The target was a DUF1232 domain-containing protein from Acidobacteriota.

Target sequence: MTTKAAEPCVVSFYSTLQTRVDAWLASNEAVRFPHAKLYRHLPELYRFLVELALDPRVPEQERTCTLSAIKYVVAPYDLIPEAVVGTSGFRDDLVLAAMMVDRLCEACGPLPVDEHWPGAGDPREIARTILEAATGIIGTDICQRLRAWLPA

Starting minibinder sequence: RRRLRRRLRRVFRRLFRFPERFDTETFLSILFNANYLFNNDDQPDFPELLNPILDFLEEAFKKAMKDDPEEIEEFREEIEEAREEFRREFQ

Predicted structure:
Amino acid sequence: MTTKAAEPCVVSFYSTLQTRVDAWLASNEAVRFPHAKLYRHLPELYRFLVELALDPRVPEQERTCTLSAIKYVVAPYDLIPEAVVGTSGFRDDLVLAAMMVDRLCEACGPLPVDEHWPGAGDPREIARTILEAATGIIGTDICQRLRAWLPA
Amino acid sequence: RRRLRRRLRRVFRRLFRFPERFDTETFLSILFNANYLFNNDDQPDFPELLNPILDFLEEAFKKAMKDDPEEIEEFREEIEEAREEFRREFQ
């Protein structure tokens, strides 16, 4: 990042994302949702995806796919085509992040994964736990659309 | 404020037509700048950040599209339209 403007924008995004996740977890919707605790992983999963996208050891095909996942979460609504899948808040974002993390953990050796994971626990297990719950989080149709969003 | 948002939408949509032209760091910078501008237009630092971001976008596009001066000129016009709308709303 070569401009002063870029640094505040990155800080603003992650701070806003953390605040939104915390607010959602405190909401009545989250109280009634059995998978709500998984949403705590969302900021760490996207920080991880950004770090891996910048790592030259990630294969180019996987980097392109990772950038698509990041775009889905970061791009403003004004810029997302109407055909792109959208549901309530973070549900799509969480499952898409897990799909991409699972794919990256299979495609990359342990060194890039271990170097970039910012959180506690194992990103491989976190992603698989989210994916096992994915149909309960967003339903089968939306899962299929999200897989189609990620390029081959 | 609607007019500025419309101009910015056009600017970023042109950038996103050529994602393969940008290196990963530049593409991510473009993406996070877009996120900020569309979600923070009511913040006190927005007027201070807009022109530096537009400068960055214009330089990034010129570098990425060196072989297409017509696209560069069209983008420059879209950037200038956004700057003019910014001046109307904040000056």

All structures and outcomes described here were computed, and none was measured in an experiment.

## Mutant 1

The swap of L to N at position 31 of the binder was predicted to bind far more weakly than the template, the best design so far and at this point the starting sequence. L31, in the binder's second helix, had rested against target I70, K71, V74 and A75. N31 kept only K71, and binder A34 lost target P76, although binder E25 gained target T3. A small polar amide was probably a poor cover for this largely nonpolar surface.

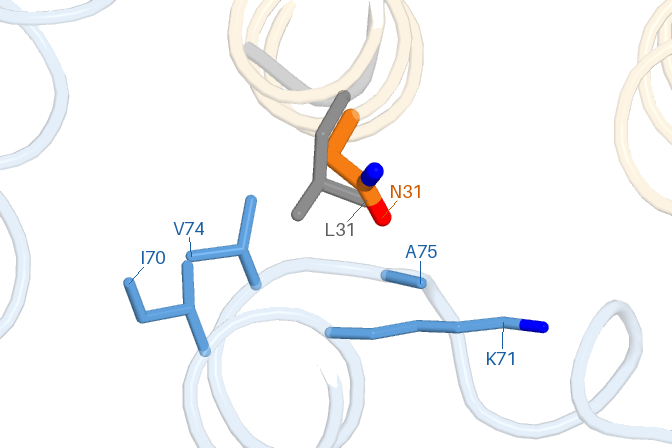
L to N at binder position 31 beside target I70, K71, V74 and A75, with the old side chain gray, the new one orange and target residues blue. The close-ups each come from a single predicted structure, whose polar contacts are dashed; the text goes by what most predictions agree on, which may be fewer bonds.

## Mutant 2

Changing F to K at position 38 was predicted to be strongly deleterious. F38, in helix 2, had lain against target P76 and D78, and the mutant could not be placed reliably on the target. Lysine might in principle pair with D78, but the result suggested that the ring's broad nonpolar face was more useful than a charge.

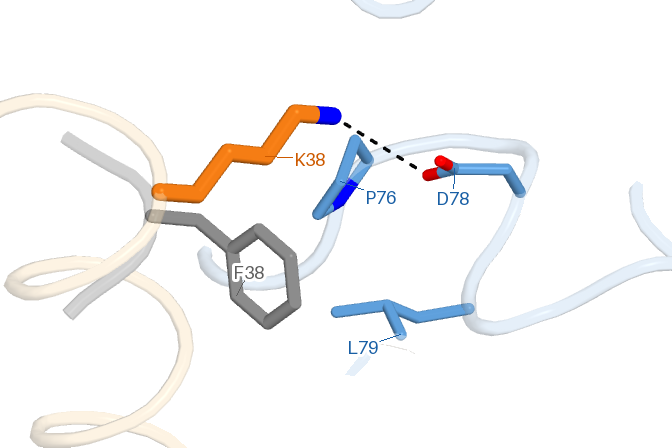
F to K at position 38, with target P76, D78 and L79.

## Mutant 3

This mutant combined R to Y at position 9, L to A at position 28 and F to H at position 56, and was far inferior by the score. No dependable binding arrangement emerged. In the template, R9 of helix 1 formed a salt bridge with target D78, L28 of helix 2 nestled against target L54, L67 and I70, and F56 of helix 3 had no consistent contact. Losing the charge pair or the leucine's bulk could have been responsible, but the effects were not separable.

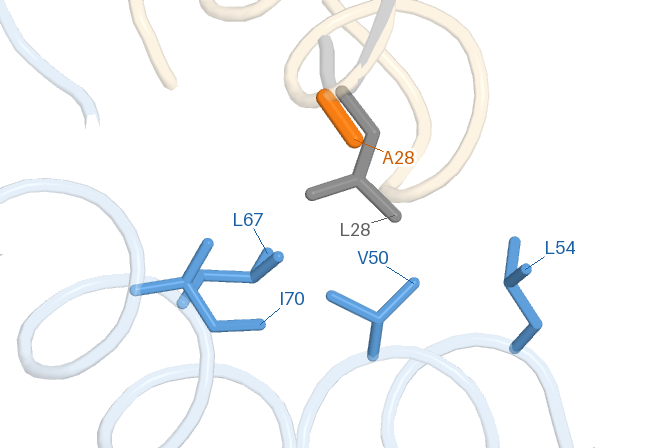
L to A at position 28, superimposed on the template's pose, with target V50, L54, L67 and I70.

## Mutant 4

With R to N at position 13, L to E at position 31 and I to F at position 53, predicted binding was much worse. The binder's placement became uncertain. R13 had hydrogen-bonded to the backbone of target D78, while I53 had only grazed target C9. The glutamate put a charge where L31 had met mostly nonpolar groups, a plausible liability given mutant 1, though the other swaps may have contributed.

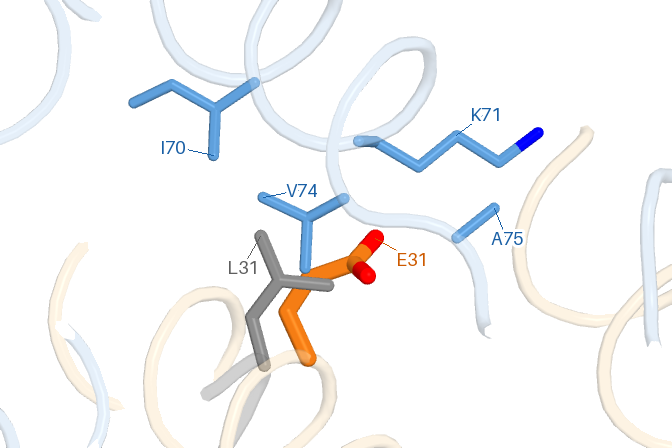
L to E at position 31, with target I70, K71, V74 and A75.

## Mutant 5

Replacing N with F at position 33 made the design inferior by the score. N33, in helix 2, had scarcely reached target C9, whereas F33 lay against target M1 and A6. Meanwhile binder T24 lost target R63, and binder L31 lost target V74 and A75. The rigid ring may have made its new contacts at the expense of the fit elsewhere along the helix.

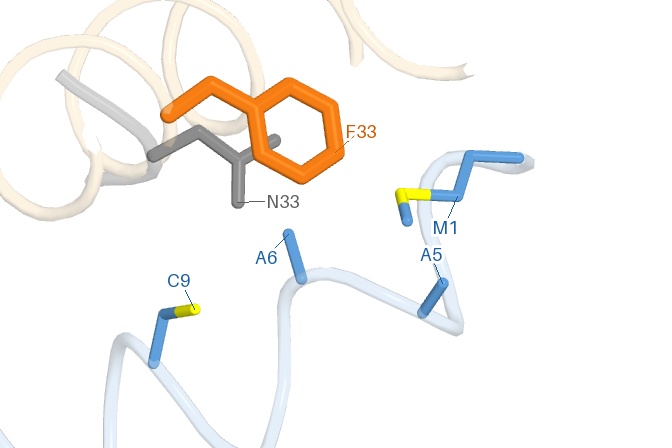
N to F at position 33, with target M1, A5, A6 and C9.

## Mutant 6

The swap of F to M at position 56 was predicted to be neutral. Neither side chain held a lasting contact with the target, which may explain the tolerance. Binder F32 and N33 both gained contact with target C9 without evident benefit, and the starting design remained the template.

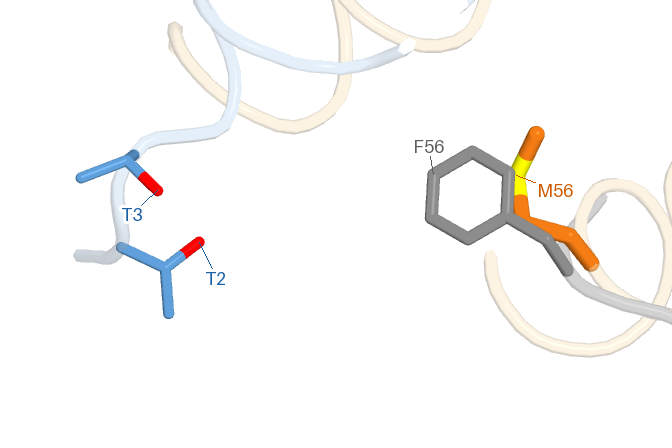
F to M at position 56, with target T2 and T3.

## Mutant 7

A mutant carrying F to Y at position 27, F to Y at position 46 and P to S at position 52 was predicted to bind more tightly. Y27 in helix 2 leaned on target L67 just as F27 had. In helix 3, position 46 stayed free of regular target contact, and S52 brushed target A5, which P52 had not. Binder F32 gained target C9, while binder L31 lost target V74 and A75.

These contacts did not explain the gain. Removing a proline can steady a helix, but no single swap could be credited. All three were carried forward in the new template.

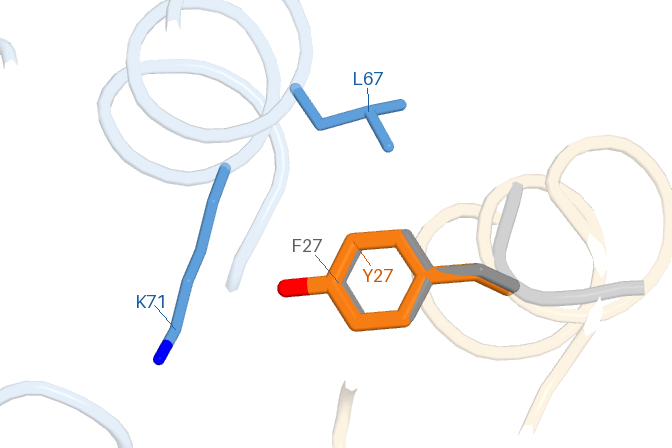
F to Y at position 27, with target L67 and K71.

## Mutant 8

Predicted binding became far weaker with L to S at position 28. The leucine had occupied the hydrophobic patch of target L54, L67 and I70, and with serine no trustworthy pose was found. Serine was probably too short and polar to fill that space. Together with the alanine in mutant 3, this pointed to a need for nonpolar bulk.

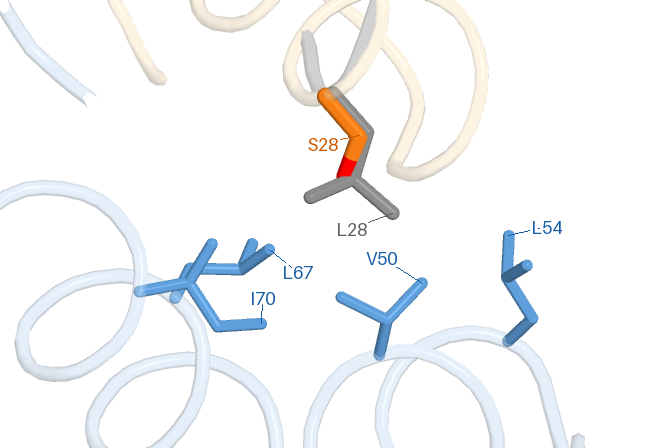
L to S at position 28, overlaid on the template's pose, with target V50, L54, L67 and I70.

## Mutant 9

Three swaps, R to F at position 5, R to Q at position 9 and N to A at position 35, were together predicted to be highly deleterious. Both salt bridges to target D78 disappeared. F5 found no regular partner, while Q9 hydrogen-bonded to the D78 backbone and touched target L79. A35 met target F13 but gave up N35's packing and backbone hydrogen bond with target V74. Binder F16 also reached target K71. The new contacts apparently did not repay the lost polar ones, although each swap's share was unknown.

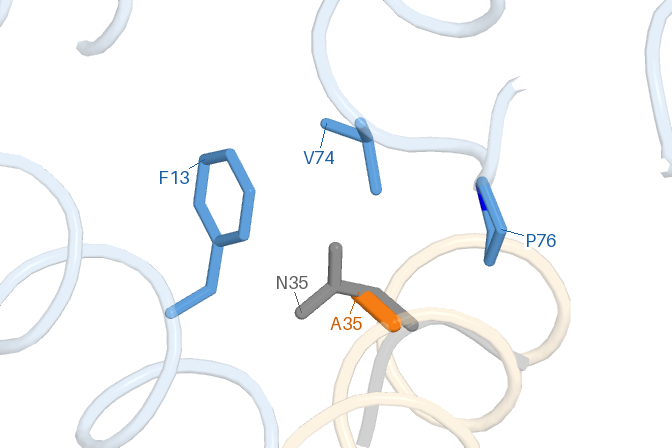
N to A at position 35, with target F13, V74 and P76.

## Mutant 10

Exchanging K for P at position 66 left predicted binding essentially unchanged. This loop position had no persistent target contact before or after, and loops often accommodate proline more readily than helices do. The swap was not retained.

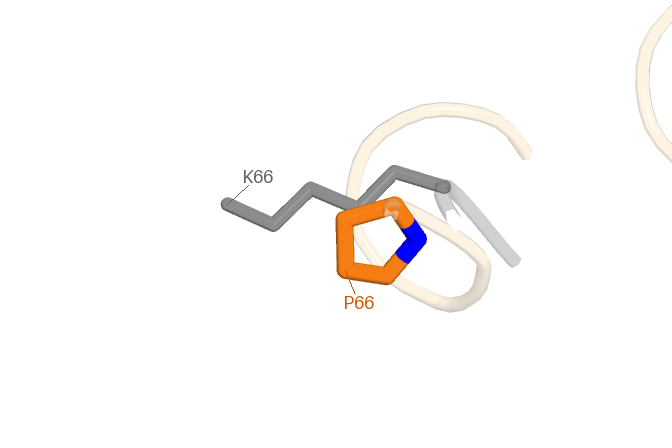
K to P at position 66, with no target residue near enough to be drawn.

## Mutant 11

The mutant with F to D at position 32 was predicted to bind worse. F32, in helix 2, had been surrounded by target C9, V10, F13, V50 and V74, whereas D32 only skimmed target V10, F13, Y46 and V74. The binder shifted: its Y36 lost target C9 and S12, and its F16 and F56 picked up target K71 and P8, respectively. A short, charged side chain probably could neither fill this hydrophobic pocket nor stay well hydrated in it.

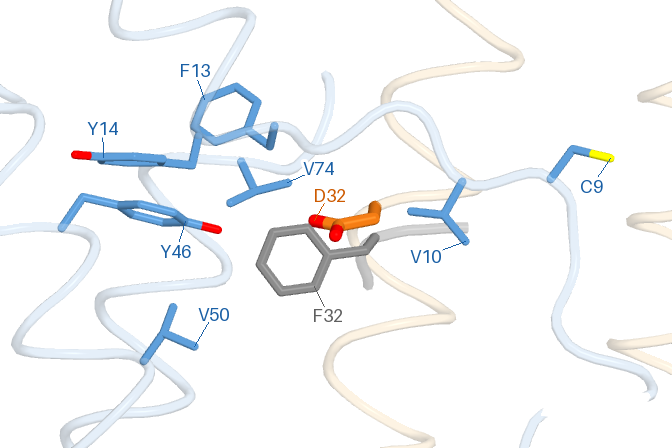
F to D at position 32, with target C9, V10, F13, Y14, Y46, V50 and V74.

## Mutant 12

Combining Y to F at position 27, S to T at position 29 and Y to L at position 36 gave a design much inferior by the score. F27 kept target L67, and T29 lost the faint contact S29 had with target A6. L36 retained target C9 but not S12. Binder L31 regained target V74 and A75, while binder A34 lost target P76. The smaller side chain at 36 or the helix-disfavoring branched threonine may have mattered, but neither was tested alone.

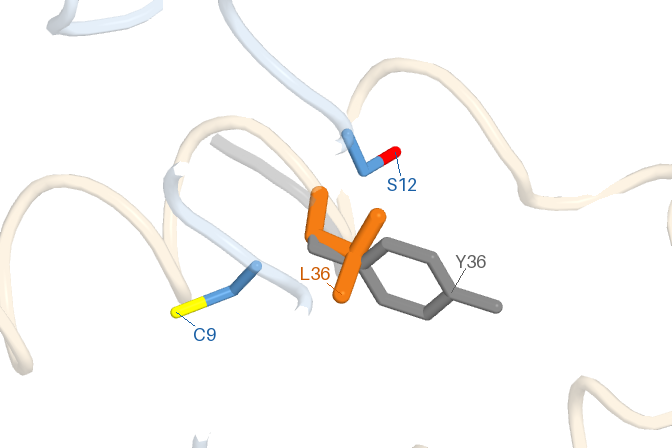
Y to L at position 36, with target C9 and S12.

## Mutant 13

The swap of N to M at position 33 was predicted to be beneficial. N33 had made only glancing contact with target A5, A6 and C9. M33 settled against all three, and binder L49 gained A5 as well. Since phenylalanine had fared worse here, albeit on an earlier template, hydrophobicity alone seemed insufficient. Methionine's slender, flexible chain probably adapted better to these small residues. This mutant became the template.

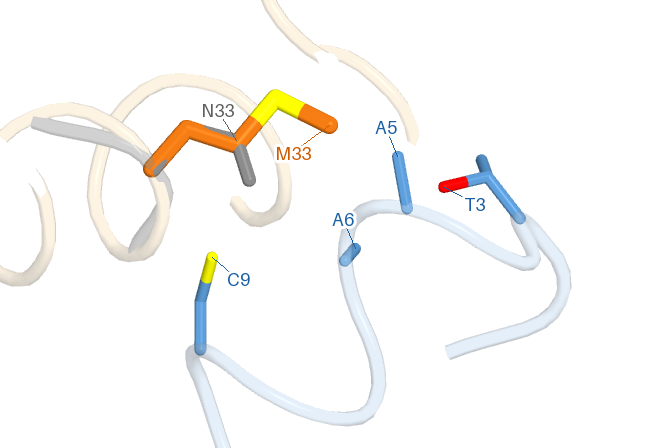
N to M at position 33, with target T3, A5, A6 and C9.

## Mutant 14

With E to K at position 25, the design was about level with the template by the score. E25, in helix 2, had touched target T2 and hydrogen-bonded to its side chain and backbone. K25 lay against target M1 instead. Bonds to this probably mobile chain end seemed to be worth little, and the swap was not kept.

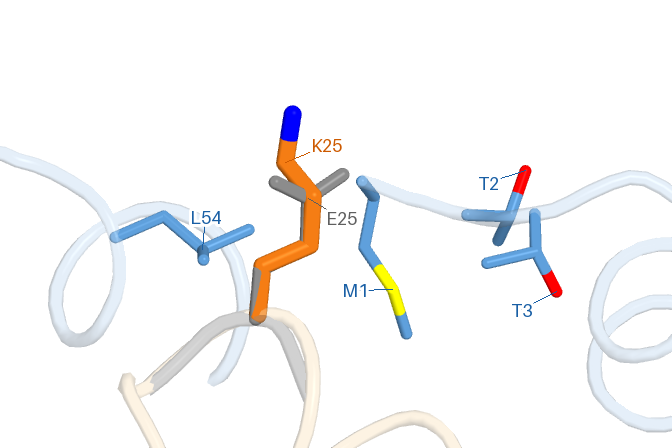
E to K at position 25, with target M1, T2, T3 and L54.

## Mutant 15

Together, R to M at position 9, L to Y at position 31 and Y to N at position 36 were predicted to make the design bind much worse. The mutant had no well-defined position on the target. Methionine could not reproduce R9's salt bridge with target D78, tyrosine may have crowded target I70 and K71, and asparagine lacked the ring that had covered target C9 and S12. Any of these could have contributed.

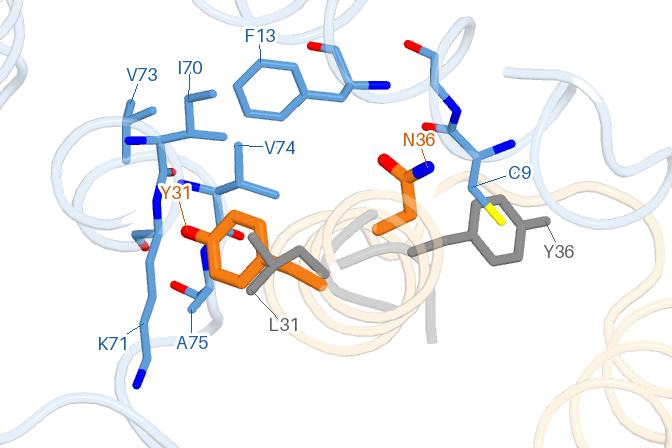
L to Y at position 31 and Y to N at position 36, placed on the template's pose, with target residues including C9, V10, F13, I70, K71 and V74.

## Final design

Mutant 13 was the best design overall. It was predicted to bind better than the start, with a confidently modelled interface, and carried F to Y at positions 27 and 46, N to M at position 33 and P to S at position 52.

Final sequence: RRRLRRRLRRVFRRLFRFPERFDTETYLSILFMANYLFNNDDQPDYPELLNSILDFLEEAFKKAMKDDPEEIEEFREEIEEAREEFRREFQ

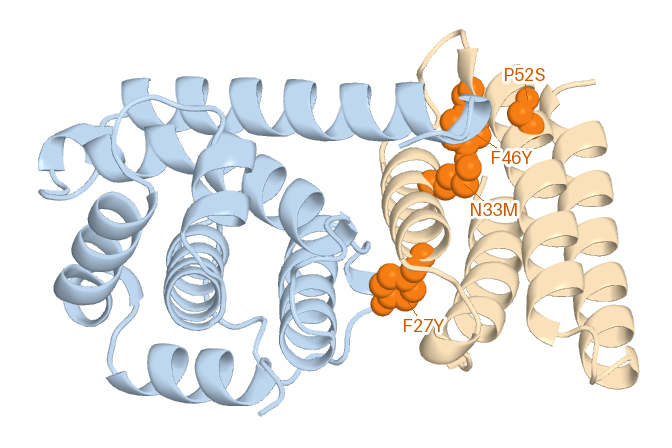
The final complex, with the target pale blue, the binder pale orange and side chains that differ from the start as orange spheres.

## What the predictions favored

The predictions favored a hydrophobic face on binder helix 2. Single swaps supported L28 against target L54, L67 and I70, L31 against I70 and K71, F32 in the pocket around V10, F13, V50 and V74, and F38 on P76. Polar or charged replacements at these positions were changes to avoid. At position 33, beside target A5, A6 and C9, flexible methionine was preferred and bulky phenylalanine was not.

Evidence from combined swaps was less direct. It favored keeping binder R5, R9 and R13 around target D78, N35 as a hydrogen-bond donor to the target V74 backbone, and aromatic Y36 over target C9 and S12. Binder Y27, Y46 and S52 were supported only as a set. Binder F12 and F16 covered target L79 but were never varied, while positions 25, 56 and 66 tolerated the single swaps tried without predicted gain.